# Designing a nanobody against Protein ElaA

One helical glutamine stood out on the surface of the bacterial Protein ElaA: four residues from the starting nanobody's CDR2 converged on it. All structures here were modeled, and every binding outcome is a prediction drawn from those models, not a measurement.

Target sequence: MLWKSLSFSELSLNELYDLLKLRVDVFVVEQNCPYPELDDKDRQSQTQHLLGLNEQGVIQAYARVLAPGVSYPDASIGRVIVAEAARGAGVAHTLMQKAIAISTKKWPEHNIQLGGQEHLKSFYQQLGFEPVSEMYLEDGIPHVDMLLTLDK

Starting nanobody: QVQLVESGGGLVQAGGSLRLSCAASGSIRGINIMGWYRQAPGKERELVAAISSKGYTNYADSVKGRFTISRDNAKNTVYLQMNSLKPEDTAVYYCNFFLVSRKNGKATTGDYWGKGTPVTVSS

Co-folded model of the target and the binder:
Amino acid sequence: MLWKSLSFSELSLNELYDLLKLRVDVFVVEQNCPYPELDDKDRQSQTQHLLGLNEQGVIQAYARVLAPGVSYPDASIGRVIVAEAARGAGVAHTLMQKAIAISTKKWPEHNIQLGGQEHLKSFYQQLGFEPVSEMYLEDGIPHVDMLLTLDK
Amino acid sequence: QVQLVESGGGLVQAGGSLRLSCAASGSIRGINIMGWYRQAPGKERELVAAISSKGYTNYADSVKGRFTISRDNAKNTVYLQMNSLKPEDTAVYYCNFFLVSRKNGKATTGDYWGKGTPVTVSS
């Protein structure tokens, strides 16, 4: 797996198209959830697009890392995807560790927050995140806000 | 500066057991996750087991019920008890420490890897 972290301006046109197609295919089509998946946060200068590529250059893993103040007062990680072909090899664990490293390097004075699906709570806890909200529904799917505190 | 020292690998018969250990040396604070990965020839490195600072564990499906990960936080040491070993468990096993710490109000991360310890399971 080749890992790349790229700003919007560093993405090639094909990389941008491929990552956005993957996000739409997963979050809109597979989840049957029509919403504006392109939220303009992708183009902010501090945003990082983390790509995991196989030997054929196909995106197998993706996450978006956002600066403090964009979605939460702290930095955040979202749009987490692992392709079905790459599941079961610890790729999601590696993806999240790399996303955490990007965030701590860019914004070392901030914590990291995410809104996670509730059934993945233990996965995020294995990475050091803890719940900071009650369960809520987002598009009919149970979610919980989770925080990685970097001072403890 | 973190250095990882692995031990416990070797040759073992199928059905046998091994216990891997990995100790971190140097000044370490804020170790978030300790884990074991393995790589067989011609294959990608894969997660075997991981354990968080609070004791949450993650195991690959292929080792569940046979392998147990544990940690000693006072010694900054992670252990992997490998029981009921199979020939397909043959690989080089790598220790991994993932640190998230704060110095002078600024967070840092470290991703440290051992050099690997070979495990061979003969039939």

Numbering runs sequentially along each chain and follows no antibody scheme. The glutamine was target Q126, met by binder S52, Y56, T57 and N58, while binder K54 formed a salt bridge with target E130. CDR3 lay along the helix carrying target Q97, I100, A101 and T104, and reached the loop residues P108, L150 and D151. Binder I33 in CDR1 and the framework residues E44 and L47 completed the interface.

Each design added one edit to the template, meaning the best design up to that point, and was compared with it.

## 1. R102H in CDR3

Scoring R102H suggested far poorer binding to the target. Binder R102 had hydrogen-bonded to the backbone of target P108 and L150 while lying against L150 and D151. With histidine, the model could not place the nanobody reliably. Arginine is long and offers several hydrogen-bond donors, so it probably bridged two stretches of backbone that a short ring could not span. The starting design remained the template.

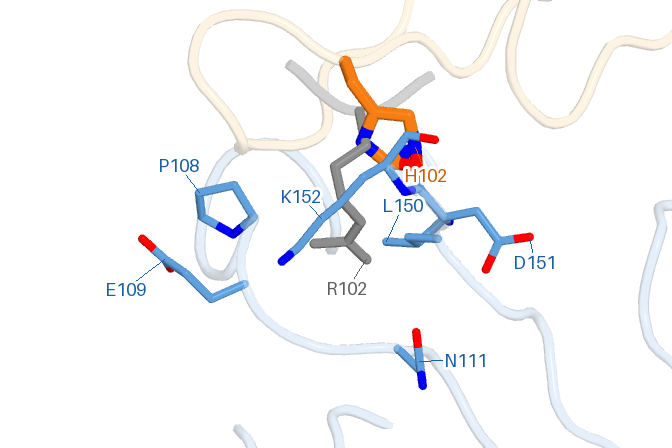
R102H, with the old side chain in gray, the new one in orange and target residues, including P108, L150 and D151, in blue. Here and below, any dashes link polar atoms that lie close in one sampled model; the text goes by what most predictions agree on, which may be fewer bonds.

## 2. F98Y in CDR3

Under F98Y, the predicted affinity fell sharply. The ring of binder F98 had rested on target Q97 and I100, and the tyrosine design gave no trustworthy complex. Tyrosine adds only a hydroxyl, which may have lacked room or a polar partner against this helix. The edit was dropped.

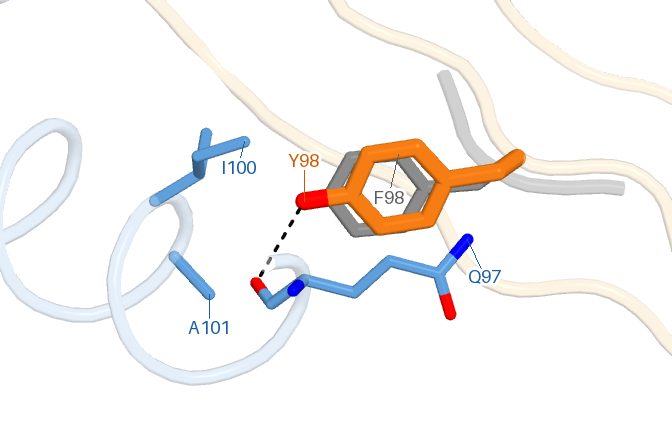
F98Y beside target Q97, I100 and A101.

## 3. V100I in CDR3

The V100I variant looked like a better binder than the template in the model. Both valine and isoleucine packed against target L150. Isoleucine keeps valine's branched shape and adds one carbon, which plausibly fitted the leucine more closely. The improvement came despite the loss of a hydrogen bond from the backbone of binder T57 to target Q126. V100I was carried forward.

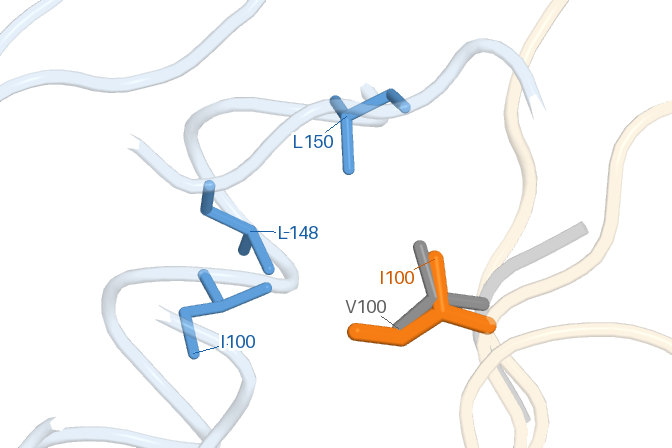
V100I in the binder, near the target's I100, L148 and L150.

## 4. Y56V in CDR2

The binder bearing Y56V was predicted to stick to the target less well than the template. Binder Y56 had packed against target Q125 and Q126 and hydrogen-bonded to Q125. Valine still touched both glutamines, but its side chain cannot form that bond, a likely part of the cost.

Elsewhere, binder E46 gained contact with target A89, binder E44 lost its hydrogen bond to the backbone of target M1, and binder A107 left target T104. Tyrosine stayed.

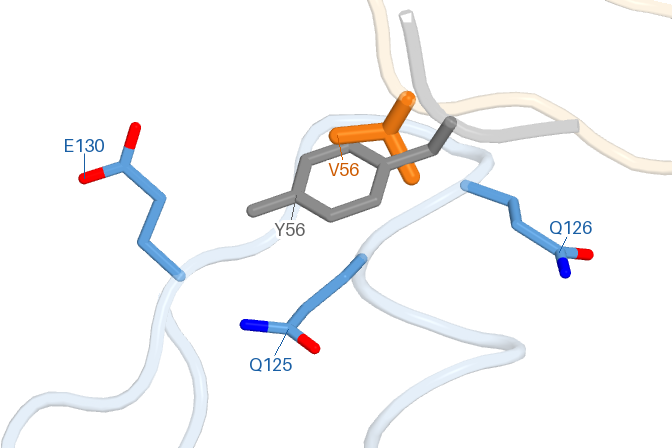
Y56V with target Q125, Q126 and E130.

## 5. G110D in CDR3

Scoring G110D pointed to better binding. Neither glycine nor aspartate at binder position 110 made a lasting contact with the target, so the contacts did not explain the gain. Replacing glycine can restrict a loop's flexibility, but that was only a possibility here. The template now carried V100I and G110D.

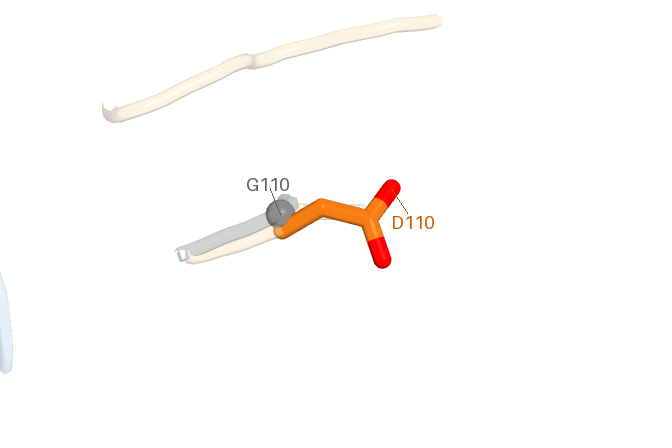
G110D, with no target residue close enough to be drawn.

## 6. I31M in CDR1

Under I31M, the computed affinity hardly moved. Binder I31 had no steady partner on the target, whereas the longer, flexible methionine reached target G128. Meanwhile, binder I33 lost contact with target H93. The two changes may have offset each other, or neither may have mattered much. The template was unchanged.

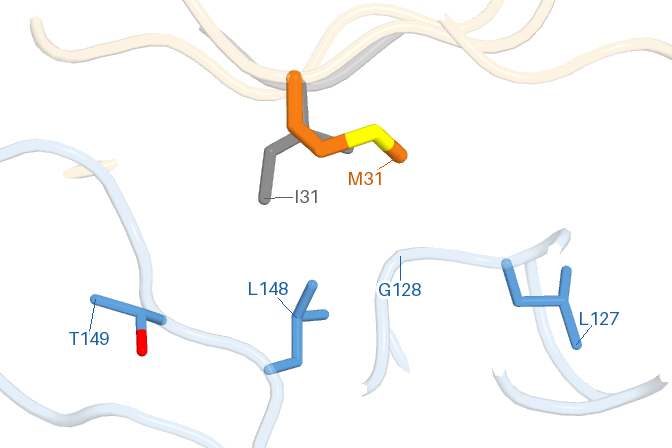
I31M near target L127, G128, L148 and T149.

## 7. K106H in CDR3

The modeled K106H variant looked like a worse binder than the template. Binder K106 had lain against target P108 and E109, and histidine kept only the proline. Lysine's reach probably mattered, and its positive charge may have suited the nearby glutamate, although no salt bridge was seen.

Binder R102 recovered its hydrogen bond to the backbone of target P108, which the template had by then lost, but this did not make up the difference. Lysine was retained.

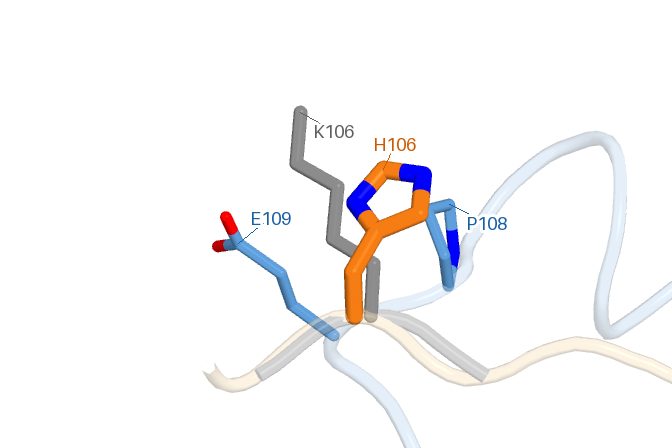
K106H next to target P108 and E109.

## 8. G105M in CDR3

With G105M, the binder was expected to hold the target more weakly than the template did. Binder G105 had only grazed target P108 and E109, and methionine merely brushed E109. Two contacts disappeared elsewhere: binder I33 with target H93, and binder I100 with target L150. Glycine permits backbone angles that other residues disfavor, so replacing it may have shifted CDR3 while adding little contact. The edit was set aside.

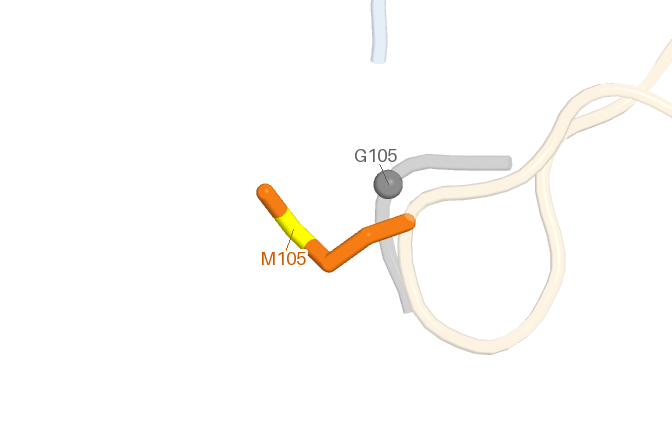
G105M, with no target residue near enough to appear.

## 9. Y56T in CDR2

Scoring Y56T suggested much poorer binding. Like valine, threonine stayed against target Q125 and Q126 but made no hydrogen bond to Q125. A backbone-to-backbone hydrogen bond between binder L47 and target A89 was also lost.

Together, the two edits at this position implied that a hydroxyl on a short side chain could not replace tyrosine's reach and broad ring. Why threonine fared worse than valine was not clear from the local contacts. Binder Y56 remained.

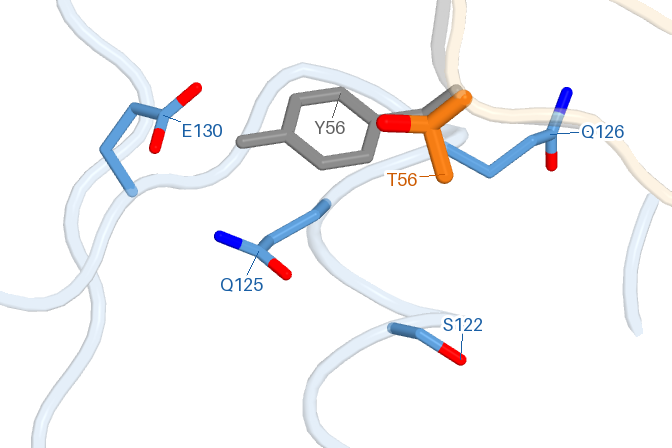
Y56T among target S122, Q125, Q126 and E130.

## 10. S53N in CDR2

Under S53N, the predicted affinity moved upward. Neither serine nor asparagine at binder position 53 touched the target consistently. Farther away, binder R102 regained its hydrogen bond to the backbone of target P108, and binder I33 lost contact with target H93. Any benefit was therefore probably indirect, perhaps through the shape of CDR2. S53N joined V100I and G110D in the template.

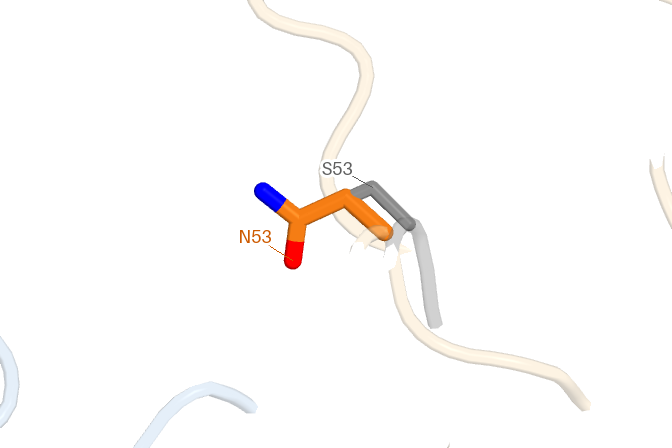
S53N, with no target residue within drawing range.

## 11. K106S in CDR3

The K106S variant looked like a far worse binder than the template in the model. Where lysine had packed against target P108 and E109, serine only skimmed P108. Binder R102 also lost its hydrogen bond to that proline's backbone, while binder I33 picked up contact with target Q126.

Histidine had kept part of lysine's footprint and serine almost none, which fitted the idea that this position needed length to cover the target loop. Both edits also removed the charge, so the two effects could not be separated. Binder K106 stayed.

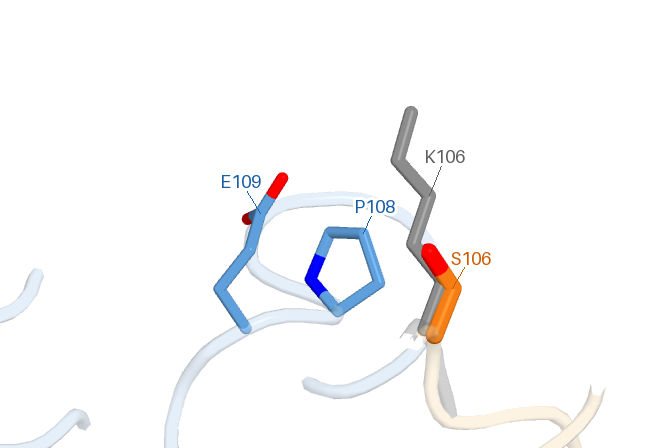
K106S facing target P108 and E109.

## 12. N58F in CDR2

The binder bearing N58F was predicted to stick far less well than the template. By this stage binder N58 packed against target Q126 without the hydrogen bond it had made at the start. Phenylalanine kept that same contact, so the contacts did not account for the drop. A large nonpolar ring may have suited the glutamine's surroundings less well than a small amide did. The edit was not kept.

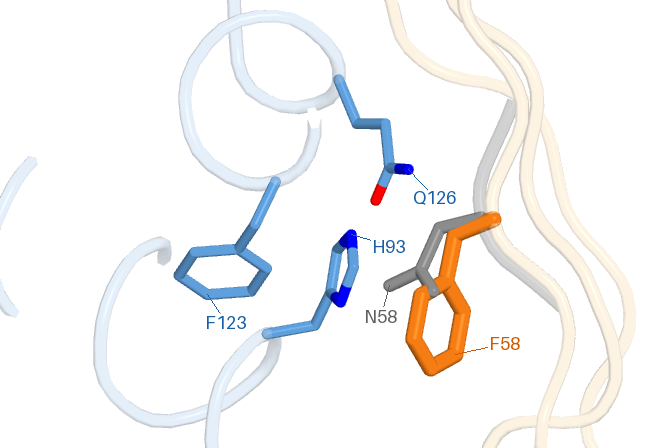
N58F near target H93, F123 and Q126.

## 13. N58T in CDR2

Scoring N58T indicated poorer binding. Threonine kept the packing against target Q126 and added a hydrogen bond to it. Binder D61 also gained packing and a backbone-to-backbone hydrogen bond with target G88.

The design thus fared worse despite added contacts, which left the result unexplained. The small, polar threonine cost less than phenylalanine had, but neither matched asparagine, which stayed in the template.

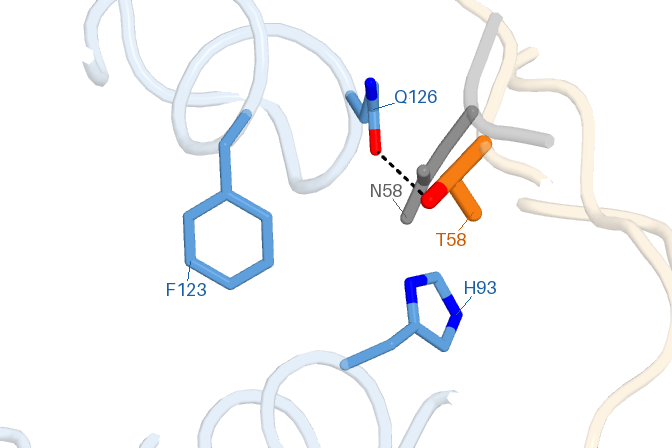
N58T shown with target H93, F123 and Q126.

## 14. S52N in CDR2

Under S52N, the modeled affinity stayed about level. Binder S52 had packed against target Q126. Asparagine did likewise and also hydrogen-bonded to the backbone of target Q125 and Q126. Binder I31 gained contact with target G128, and binder E44 with target M1.

Burying an amide means giving up its bonds to water, which may be why the new hydrogen bonds brought no clear gain. The template kept serine.

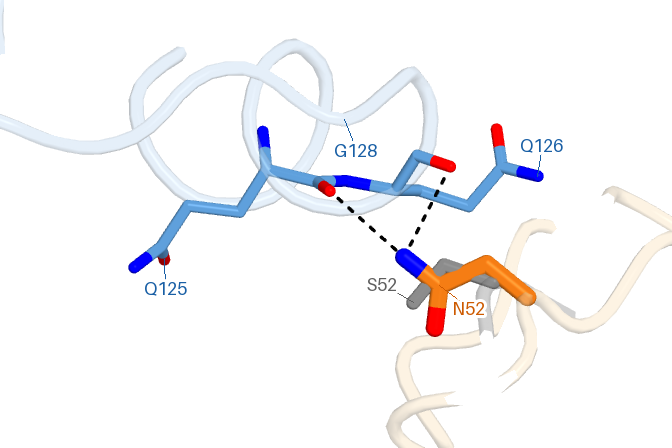
S52N beside target Q125, Q126 and G128.

## 15. T109W in CDR3

The T109W variant was predicted to be a much worse binder than the template. Binder T109 had sat against target A101 and T104, though its initial hydrogen bond to T104 was already gone. With tryptophan, no dependable binding arrangement emerged. The double ring was probably too large for a spot so close to the helix. The edit was discarded.

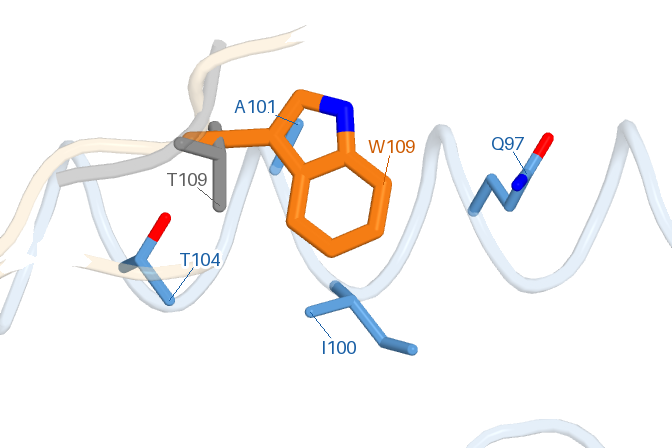
T109W against target Q97, I100, A101 and T104.

## 16. S52Y in CDR2

With S52Y, the binder was expected to stick to the target far more weakly than the template. Serine had fitted against target Q126, but the model could not settle on a complex for tyrosine. Since asparagine had been tolerated, the likely problem was size: there seemed to be room for a small amide but not an aromatic ring. Binder S52 remained.

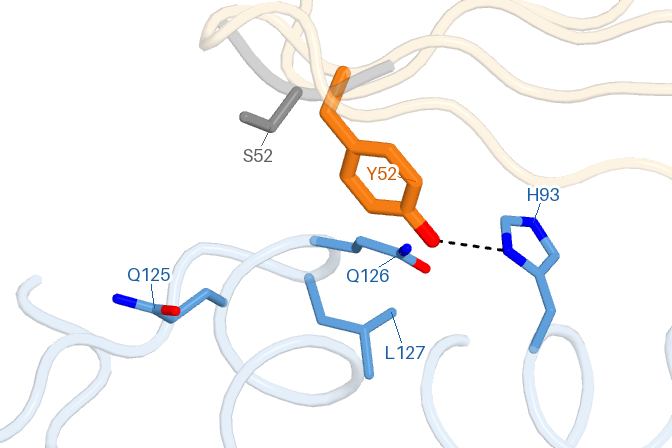
S52Y among target H93, Q125, Q126 and L127.

## 17. T109V in CDR3

Scoring T109V suggested essentially unchanged binding. Valine has nearly the shape of threonine and preserved the packing against target A101 and T104, although binder A107 lost its packing against target T104 and P108. Taken with the tryptophan result, this implied that compact size mattered more here than the hydroxyl. The template kept threonine.

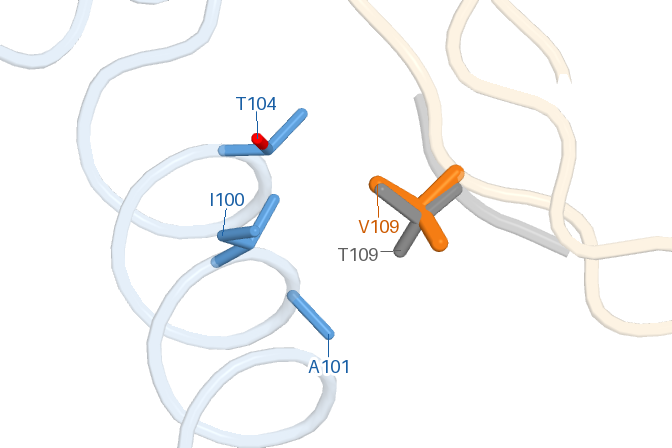
T109V alongside target I100, A101 and T104.

## The best design

The best design carried S53N, V100I and G110D. It was predicted to bind far better than the starting nanobody, though its modeled interface was only moderately confident. Of the three edited residues, only binder I100 made steady contact with the target.

Final nanobody: QVQLVESGGGLVQAGGSLRLSCAASGSIRGINIMGWYRQAPGKERELVAAISNKGYTNYADSVKGRFTISRDNAKNTVYLQMNSLKPEDTAVYYCNFFLISRKNGKATTDDYWGKGTPVTVSS

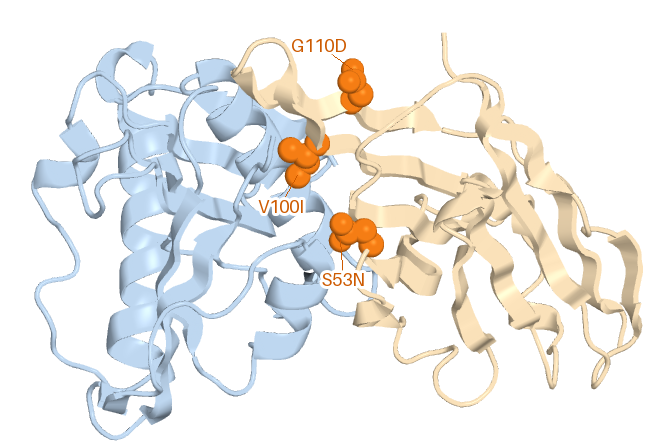
The whole final complex, with the target in pale blue, the binder in pale orange and the side chains changed by S53N, V100I and G110D as orange spheres.

## What the target wanted

Along the target's helix and neighboring loops, the predictions favored a closely fitted CDR3. That meant phenylalanine at binder position 98 against target Q97 and I100, isoleucine at 100 against target L150, and a compact threonine or valine at 109 against target A101 and T104. They also favored long, basic side chains: arginine at 102 for the backbone of target P108 and L150, and lysine at 106 to cover target P108 and E109.

Around target Q125 and Q126, they favored tyrosine at binder position 56, a small serine or asparagine at 52, and asparagine at 58. The salt bridge from binder K54 to target E130 and the backbone bond from binder A107 to target P108 persisted, but neither binder residue was edited. Away from direct contact, asparagine at 53 and aspartate at 110 were favored for reasons that remained uncertain.

The predictions argued against large rings at binder positions 52, 58 and 109, an added hydroxyl at 98, shorter side chains at 56, 102 and 106, and methionine in place of glycine at 105. They favored preserving fit and reach, since extra hydrogen bonds near target Q126 did not by themselves improve a design.